Engineer: What surface of the target does the binder cover?

Analyst: A largely helical face of a colicin immunity domain-containing protein from Campylobacter concisus, where aromatic side chains lie among acidic ones. The binder is a 92-residue minibinder. All structures and outcomes here come from a prediction model and its interface score, with nothing measured in a lab.

Engineer: The target sequence is: MSYNNFLELMNDFVNNKISADIYQTYFFKLLHDDNEFFDKYYDIMQDLFYDVEEYCSNKQLRNDGEIDEYELKNSTINTLKLIRIQE

The starting binder is: SKTEIELLVEDLLGNVAIYAEAVAELKEAKEKGAPERKVKIAQFVVNAYGIQISNYIDRILYAASKTDDEDLKALGISTVEAVKARVAELNQ

In silico complex, binder last:
Amino acid sequence: MSYNNFLELMNDFVNNKISADIYQTYFFKLLHDDNEFFDKYYDIMQDLFYDVEEYCSNKQLRNDGEIDEYELKNSTINTLKLIRIQE
Amino acid sequence: SKTEIELLVEDLLGNVAIYAEAVAELKEAKEKGAPERKVKIAQFVVNAYGIQISNYIDRILYAASKTDDEDLKALGISTVEAVKARVAELNQ
Repeated sequence: MSYNNFLELMNDFVNNKISADIYQTYFFKLLHDDNEFFDKYYDIMQDLFYDVEEYCSNKQLRNDGEIDEYELKNSTINTLKLIRIQE
Repeated sequence: SKTEIELLVEDLLGNVAIYAEAVAELKEAKEKGAPERKVKIAQFVVNAYGIQISNYIDRILYAASKTDDEDLKALGISTVEAVKARVAELNQ
């Protein structure tokens, strides 16, 4: 499984096609492999990155600043809205 | 067919390799005076793979706590110890 752009990745997560764990993994991979989209929408994507970074799937290991999959999905939905407003 | 711990170890070691590469790329960007945005994105990549390493360490230690296969338990624990040492070395 692979992703070649952030919009495809974000839409698949929002549409429940992939889990939050898979979303985080490929978000980081795409940031390393092809960050032109991230750079283009830097301020918006930076805020999303902090949420992807703070995501923790294991409730027993989740610390106070960490977020769950529902919080991450809401953040991703908001990011897509902000990107669409700027287009 | 590989066990869960063996697959997690493979994934952890792959993420450590990318982390090491990202650390080197960040250091090079700073030394060359790359644009601030490029340095920040390079830093985000380092942070991202640091998180992935932590995630795989947690998963390996959990799996090691649940298995009664002493060889797999030892593999998981020793890999985690080596990775922590390697990450510490890369950050000095």

What does Q52L, in the binder's second helix, do?

Analyst: It is predicted to strengthen binding, and becomes the running best. Gln52 rests against the target's Phe28; leucine keeps that contact and adds target Thr25, while binder Tyr49 shifts from Phe28 to target Lys29 and His32. A nonpolar side chain probably suits the aromatic ring better than an amide.

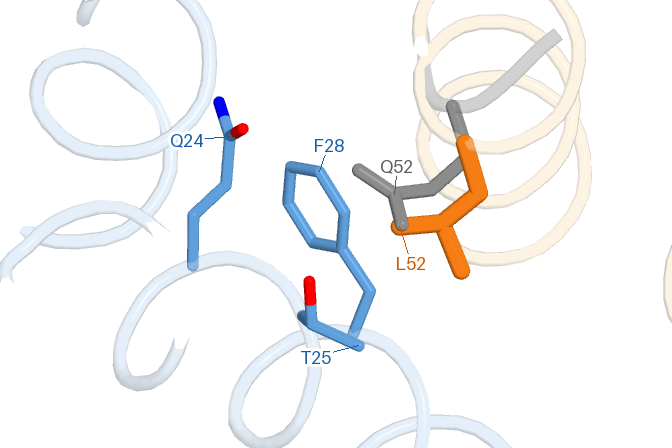
Q52L beside target Gln24, Thr25 and Phe28, with the old side chain gray, the new one orange and target residues blue. Only one of the repeated predictions is pictured each time, with dashes for its possible hydrogen bonds; the text follows the consensus of the predictions, so the two can differ.

Engineer: And I41H/I51H, on the same helix?

Analyst: That variant underperforms the running best badly in silico. Binder Ile41 normally nestles among target Asn35, Phe38, Asp39 and Tyr42, and Ile51 meets target Phe28 and Glu53. Polar rings may fit poorly there, but the model cannot place this variant reliably, and neither edit is isolated.

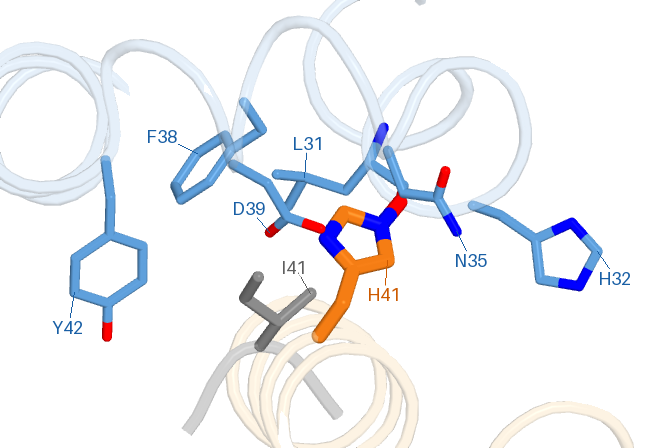
I41H with target Leu31, His32, Asn35, Phe38, Asp39 and Tyr42.

Engineer: What about R37F, near that helix's start?

Analyst: It is expected to be a much weaker binder. Arg37 forms a salt bridge with target Asp39, hydrogen-bonds to its backbone and leans on target Tyr42. Phenylalanine touches both residues but makes neither polar interaction, which likely explains the loss.

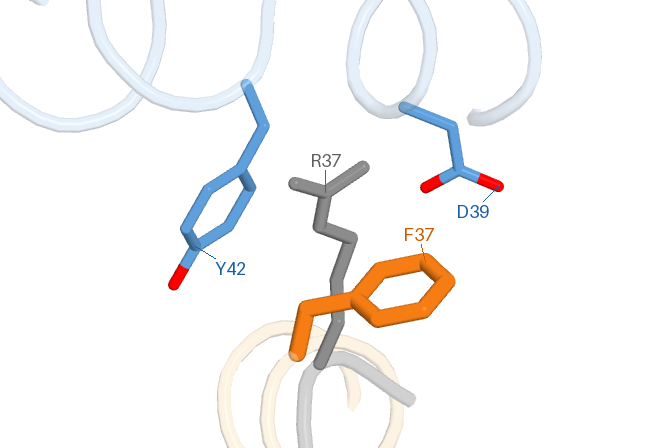
R37F with target Asp39 and Tyr42.

Engineer: How does R37M/A48E fare?

Analyst: It is far inferior by the score, with no trustworthy placement on the target. Methionine lacks the charge to pair with target Asp39, and glutamate puts a charge where binder Ala48 meets target Phe28 and Phe49. Either could be responsible.

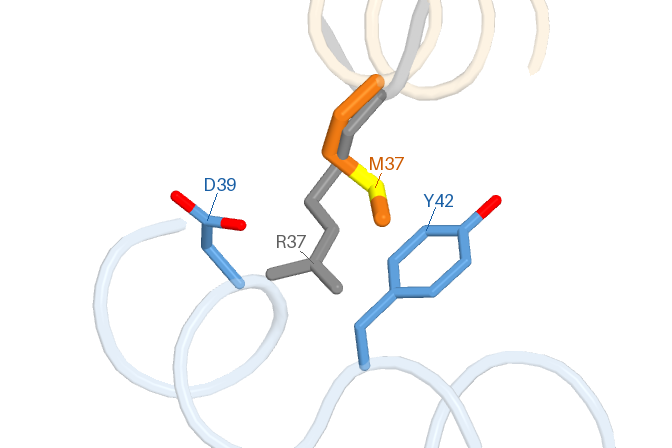
R37M, laid onto the earlier design's pose, with target Asp39 and Tyr42.

Engineer: What happens with K40Y?

Analyst: It is predicted to weaken binding. Lysine and tyrosine at this second-helix position both lie against target Tyr42, so the contacts don't explain the drop.

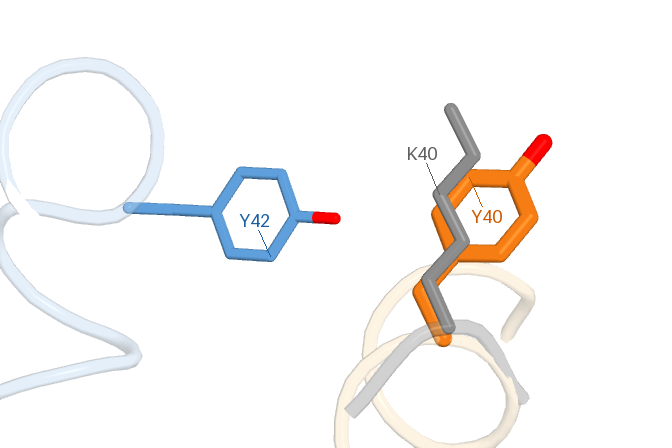
K40Y with target Tyr42.

Engineer: And I18R/R37K?

Analyst: The pair underperforms by a wide margin in silico. Lys37 preserves arginine's interactions. In the first helix, Arg18 replaces isoleucine's packing against target His32 with a hydrogen bond, and forms a salt bridge with target Asp33. However, binder Ala48 loses target Phe49, and binder Tyr49 loses target Lys29. The fit may be disturbed, though by which edit is unclear.

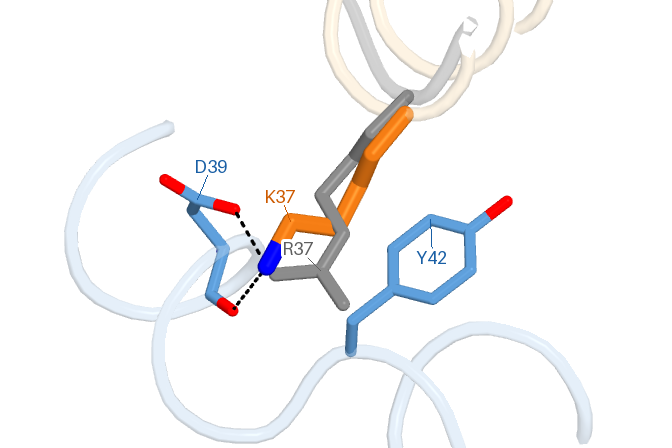
R37K with target Asp39 and Tyr42.

Engineer: What about D58R/R59E, farther along the second helix?

Analyst: This variant is expected to be a stronger binder, and both edits carry forward with Q52L. Neither old residue holds a steady contact. Arg58 now forms a salt bridge with target Glu66 and hydrogen-bonds to the backbone of target Leu61, while Glu59 bonds to target Asn58 and touches Leu61. Elsewhere, target His32 trades binder Ile18 and Tyr49 for a hydrogen bond with binder Glu25. Extending the interface plausibly helps, but this comparison cannot divide the credit.

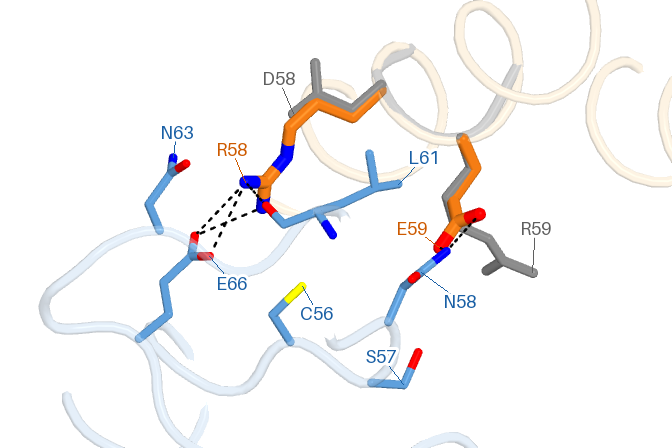
D58R/R59E, with the old binder laid onto the new pose, beside target Asn58, Leu61 and Glu66.

Engineer: How does R37H/Y49L compare with that?

Analyst: It is predicted to weaken binding sharply. His37 hydrogen-bonds to target Asp39 but lacks arginine's salt bridge, although binder Lys38 picks one up. Leu49 makes no lasting contact, whereas tyrosine touches target Phe28 and bonds to the backbone of target Lys29. Both losses may matter.

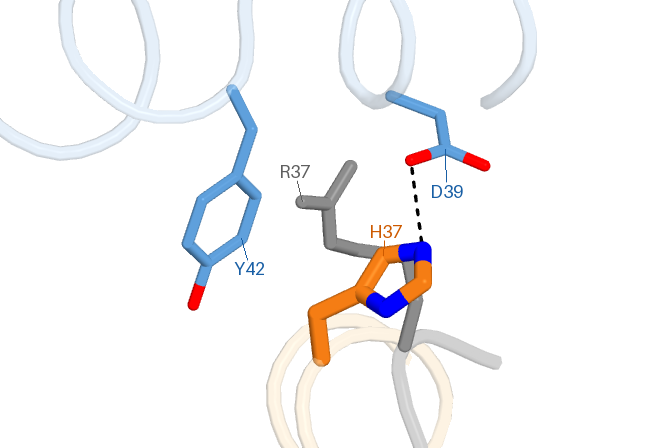
R37H with target Asp39 and Tyr42.

Engineer: And F44I/V45I, in the middle of that helix?

Analyst: It is inferior by the score. Binder Phe44 spans target Phe38, Tyr42, Gln46, Phe49 and Tyr50; isoleucine no longer reaches Gln46 or Tyr50. Ile45 keeps valine's contacts with target Leu31 and His32. That suggests the missing ring is the cost, without isolating it.

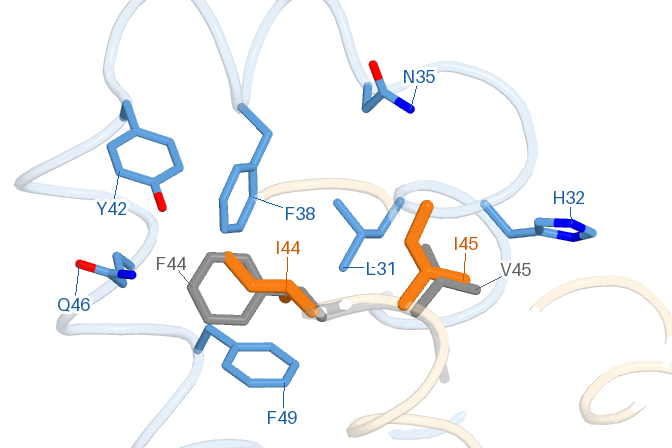
F44I/V45I with target Leu31, His32, Phe38, Tyr42, Gln46 and Phe49.

Engineer: What does A48I do?

Analyst: It underperforms heavily in silico. Isoleucine retains alanine's contacts with target Phe28 and Phe49 and adds Glu53, but binder Phe44, Leu52 and Arg58 lose their respective links to target Tyr50, Gln24 and the Leu61 backbone. The extra bulk may wedge the helix away.

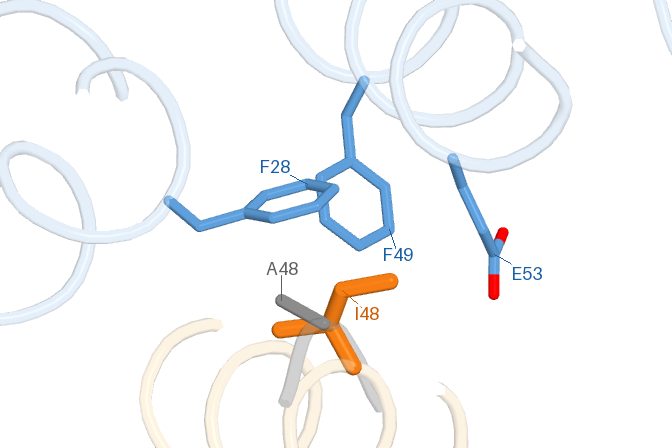
A48I with target Phe28, Phe49 and Glu53.

Engineer: What about L52R/R58D?

Analyst: A much weaker binder is expected. Arg52 stays on target Phe28 and hydrogen-bonds to Thr25, giving up leucine's contact with Gln24. Asp58 loses the links to target Leu61 and Glu66, and that glutamate may repel it. The two effects cannot be separated here.

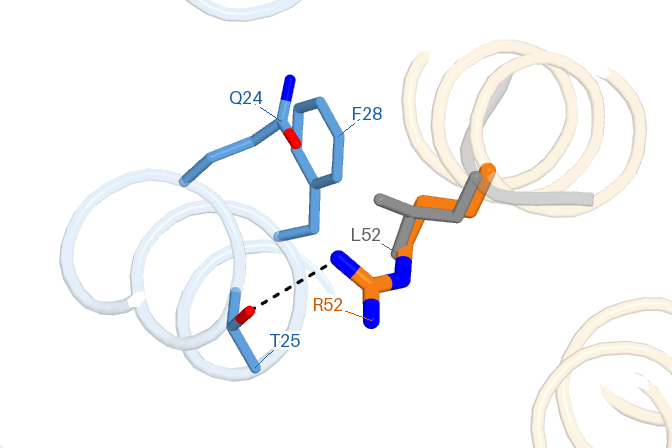
L52R with target Gln24, Thr25 and Phe28.

Engineer: And A48G?

Analyst: It outperforms the running best in silico and takes its place. Glycine only grazes target Phe28 and Phe49, which alanine presses against, while binder Ile41 gains target Leu31. Glycine usually costs helix stability, but here the extra room may let the helix settle against the rings, consistent with the isoleucine result.

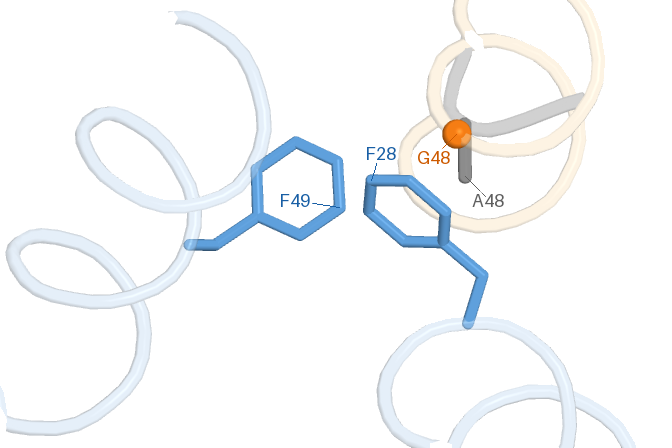
A48G with target Phe28 and Phe49.

Engineer: How does F44Y fare?

Analyst: It is about level by the score, so Phe44 stays. Tyrosine keeps the same packing and adds hydrogen bonds to target Gln46 and Tyr50. These may only repay the cost of taking its hydroxyl out of water.

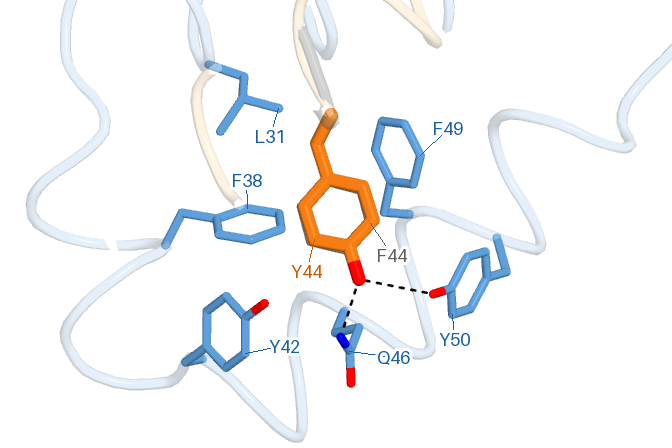
F44Y with target Phe38, Tyr42, Gln46, Phe49 and Tyr50.

Engineer: What about N55Q, also in the second helix?

Analyst: Predicted binding is essentially unchanged, and the edit is not kept. Asparagine just brushes target Gln24 and Tyr55. The longer glutamine hydrogen-bonds to the backbone of Tyr55, a loop residue, without evident benefit.

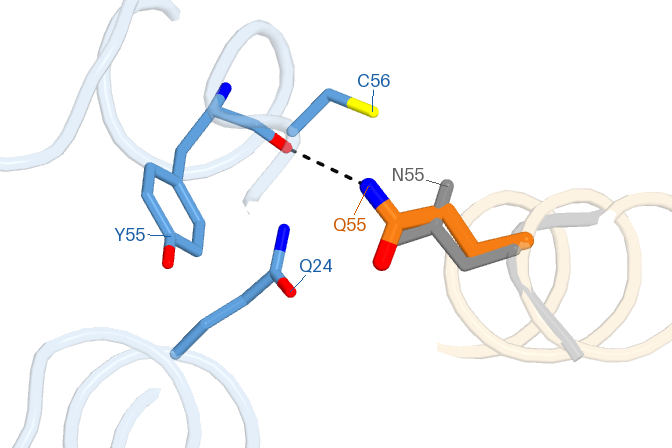
N55Q with target Gln24, Tyr55 and Cys56.

Engineer: And I51Y/E59S?

Analyst: It roughly ties in silico, so the running best stands. Ile51 touches target Glu53, whereas tyrosine also reaches Glu54, Tyr55 and Glu66, hydrogen-bonding to Glu66 and the Tyr55 backbone. Ser59 loses glutamate's bond to target Asn58 and most of its contact with Leu61. A gain and a loss may cancel, or neither may matter much.

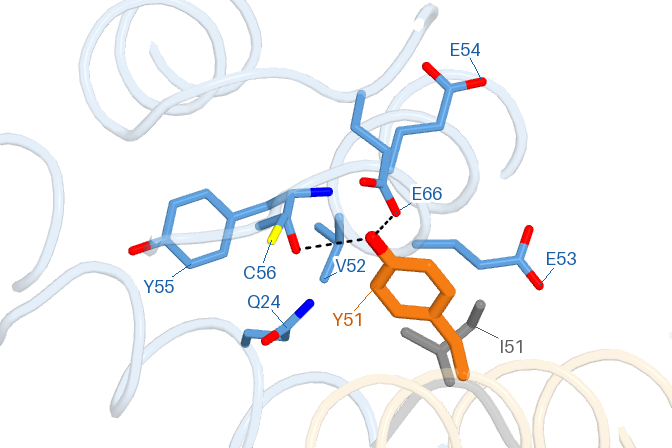
I51Y with target Glu53, Glu54, Tyr55 and Glu66.

Engineer: What does R58Y do?

Analyst: It is predicted to weaken binding. Tyrosine touches target Leu61 and hydrogen-bonds to target Asn58, which binder Glu59 releases. That apparently cannot replace arginine's bonds to target Glu66 and the Leu61 backbone.

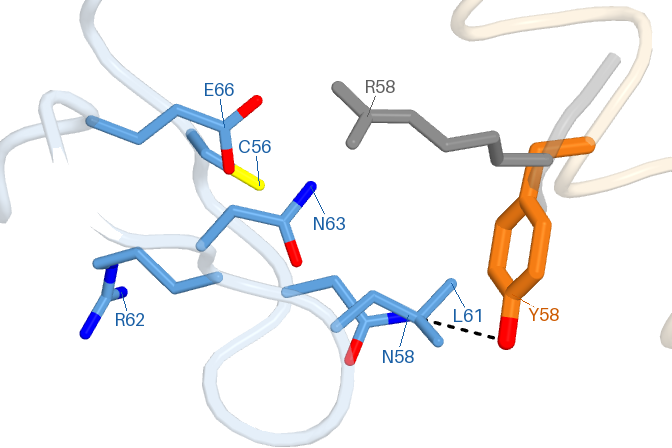
R58Y with target Asn58, Leu61 and Glu66.

Engineer: And R58V?

Analyst: It is inferior by the score. The short valine holds no steady contact, losing both of arginine's bonds, and binder Glu59 again lets go of target Asn58. Together with the tyrosine result, this suggests that arginine's reach and charge contribute in their own right.

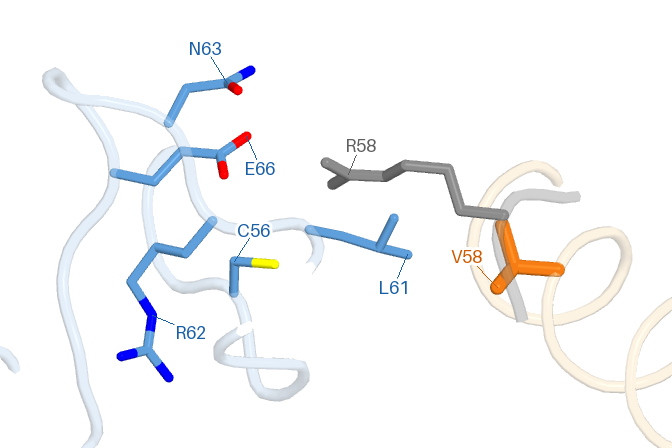
R58V with target Leu61, Arg62, Asn63 and Glu66.

Engineer: Which design ranks highest overall?

Analyst: The one carrying A48G/Q52L/D58R/R59E, which far outperforms the start in silico and has a confidently predicted interface. Its sequence is: SKTEIELLVEDLLGNVAIYAEAVAELKEAKEKGAPERKVKIAQFVVNGYGILISNYIREILYAASKTDDEDLKALGISTVEAVKARVAELNQ

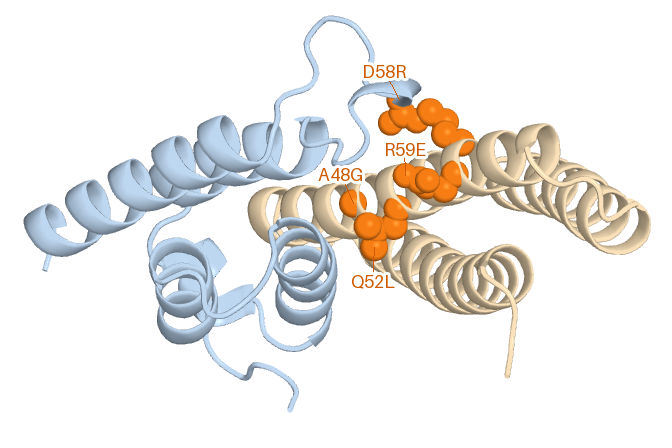
The final complex, with the target pale blue, the binder pale orange and side chains that differ from the start as orange spheres.

Engineer: So what does this target want from a binder?

Analyst: The predictions favor a helix with a nonpolar middle and an arginine toward each end: Arg37 for target Asp39, and Arg58 for target Glu66 and the Leu61 backbone, with binder Glu59 alongside. Between them, binder Ile41, Val45, Tyr49 and Leu52 cover the aromatic face. Position 44 favors a ring, either phenylalanine or tyrosine, and position 48 the smallest residue possible.

They disfavor bulk at 48, tyrosine at 40 and uncharged replacements for either arginine. Paired edits also caution, less directly, against histidines at 41 and 51 or charge at 48 and 52. Extra hydrogen bonds alone do not ensure stronger predicted binding.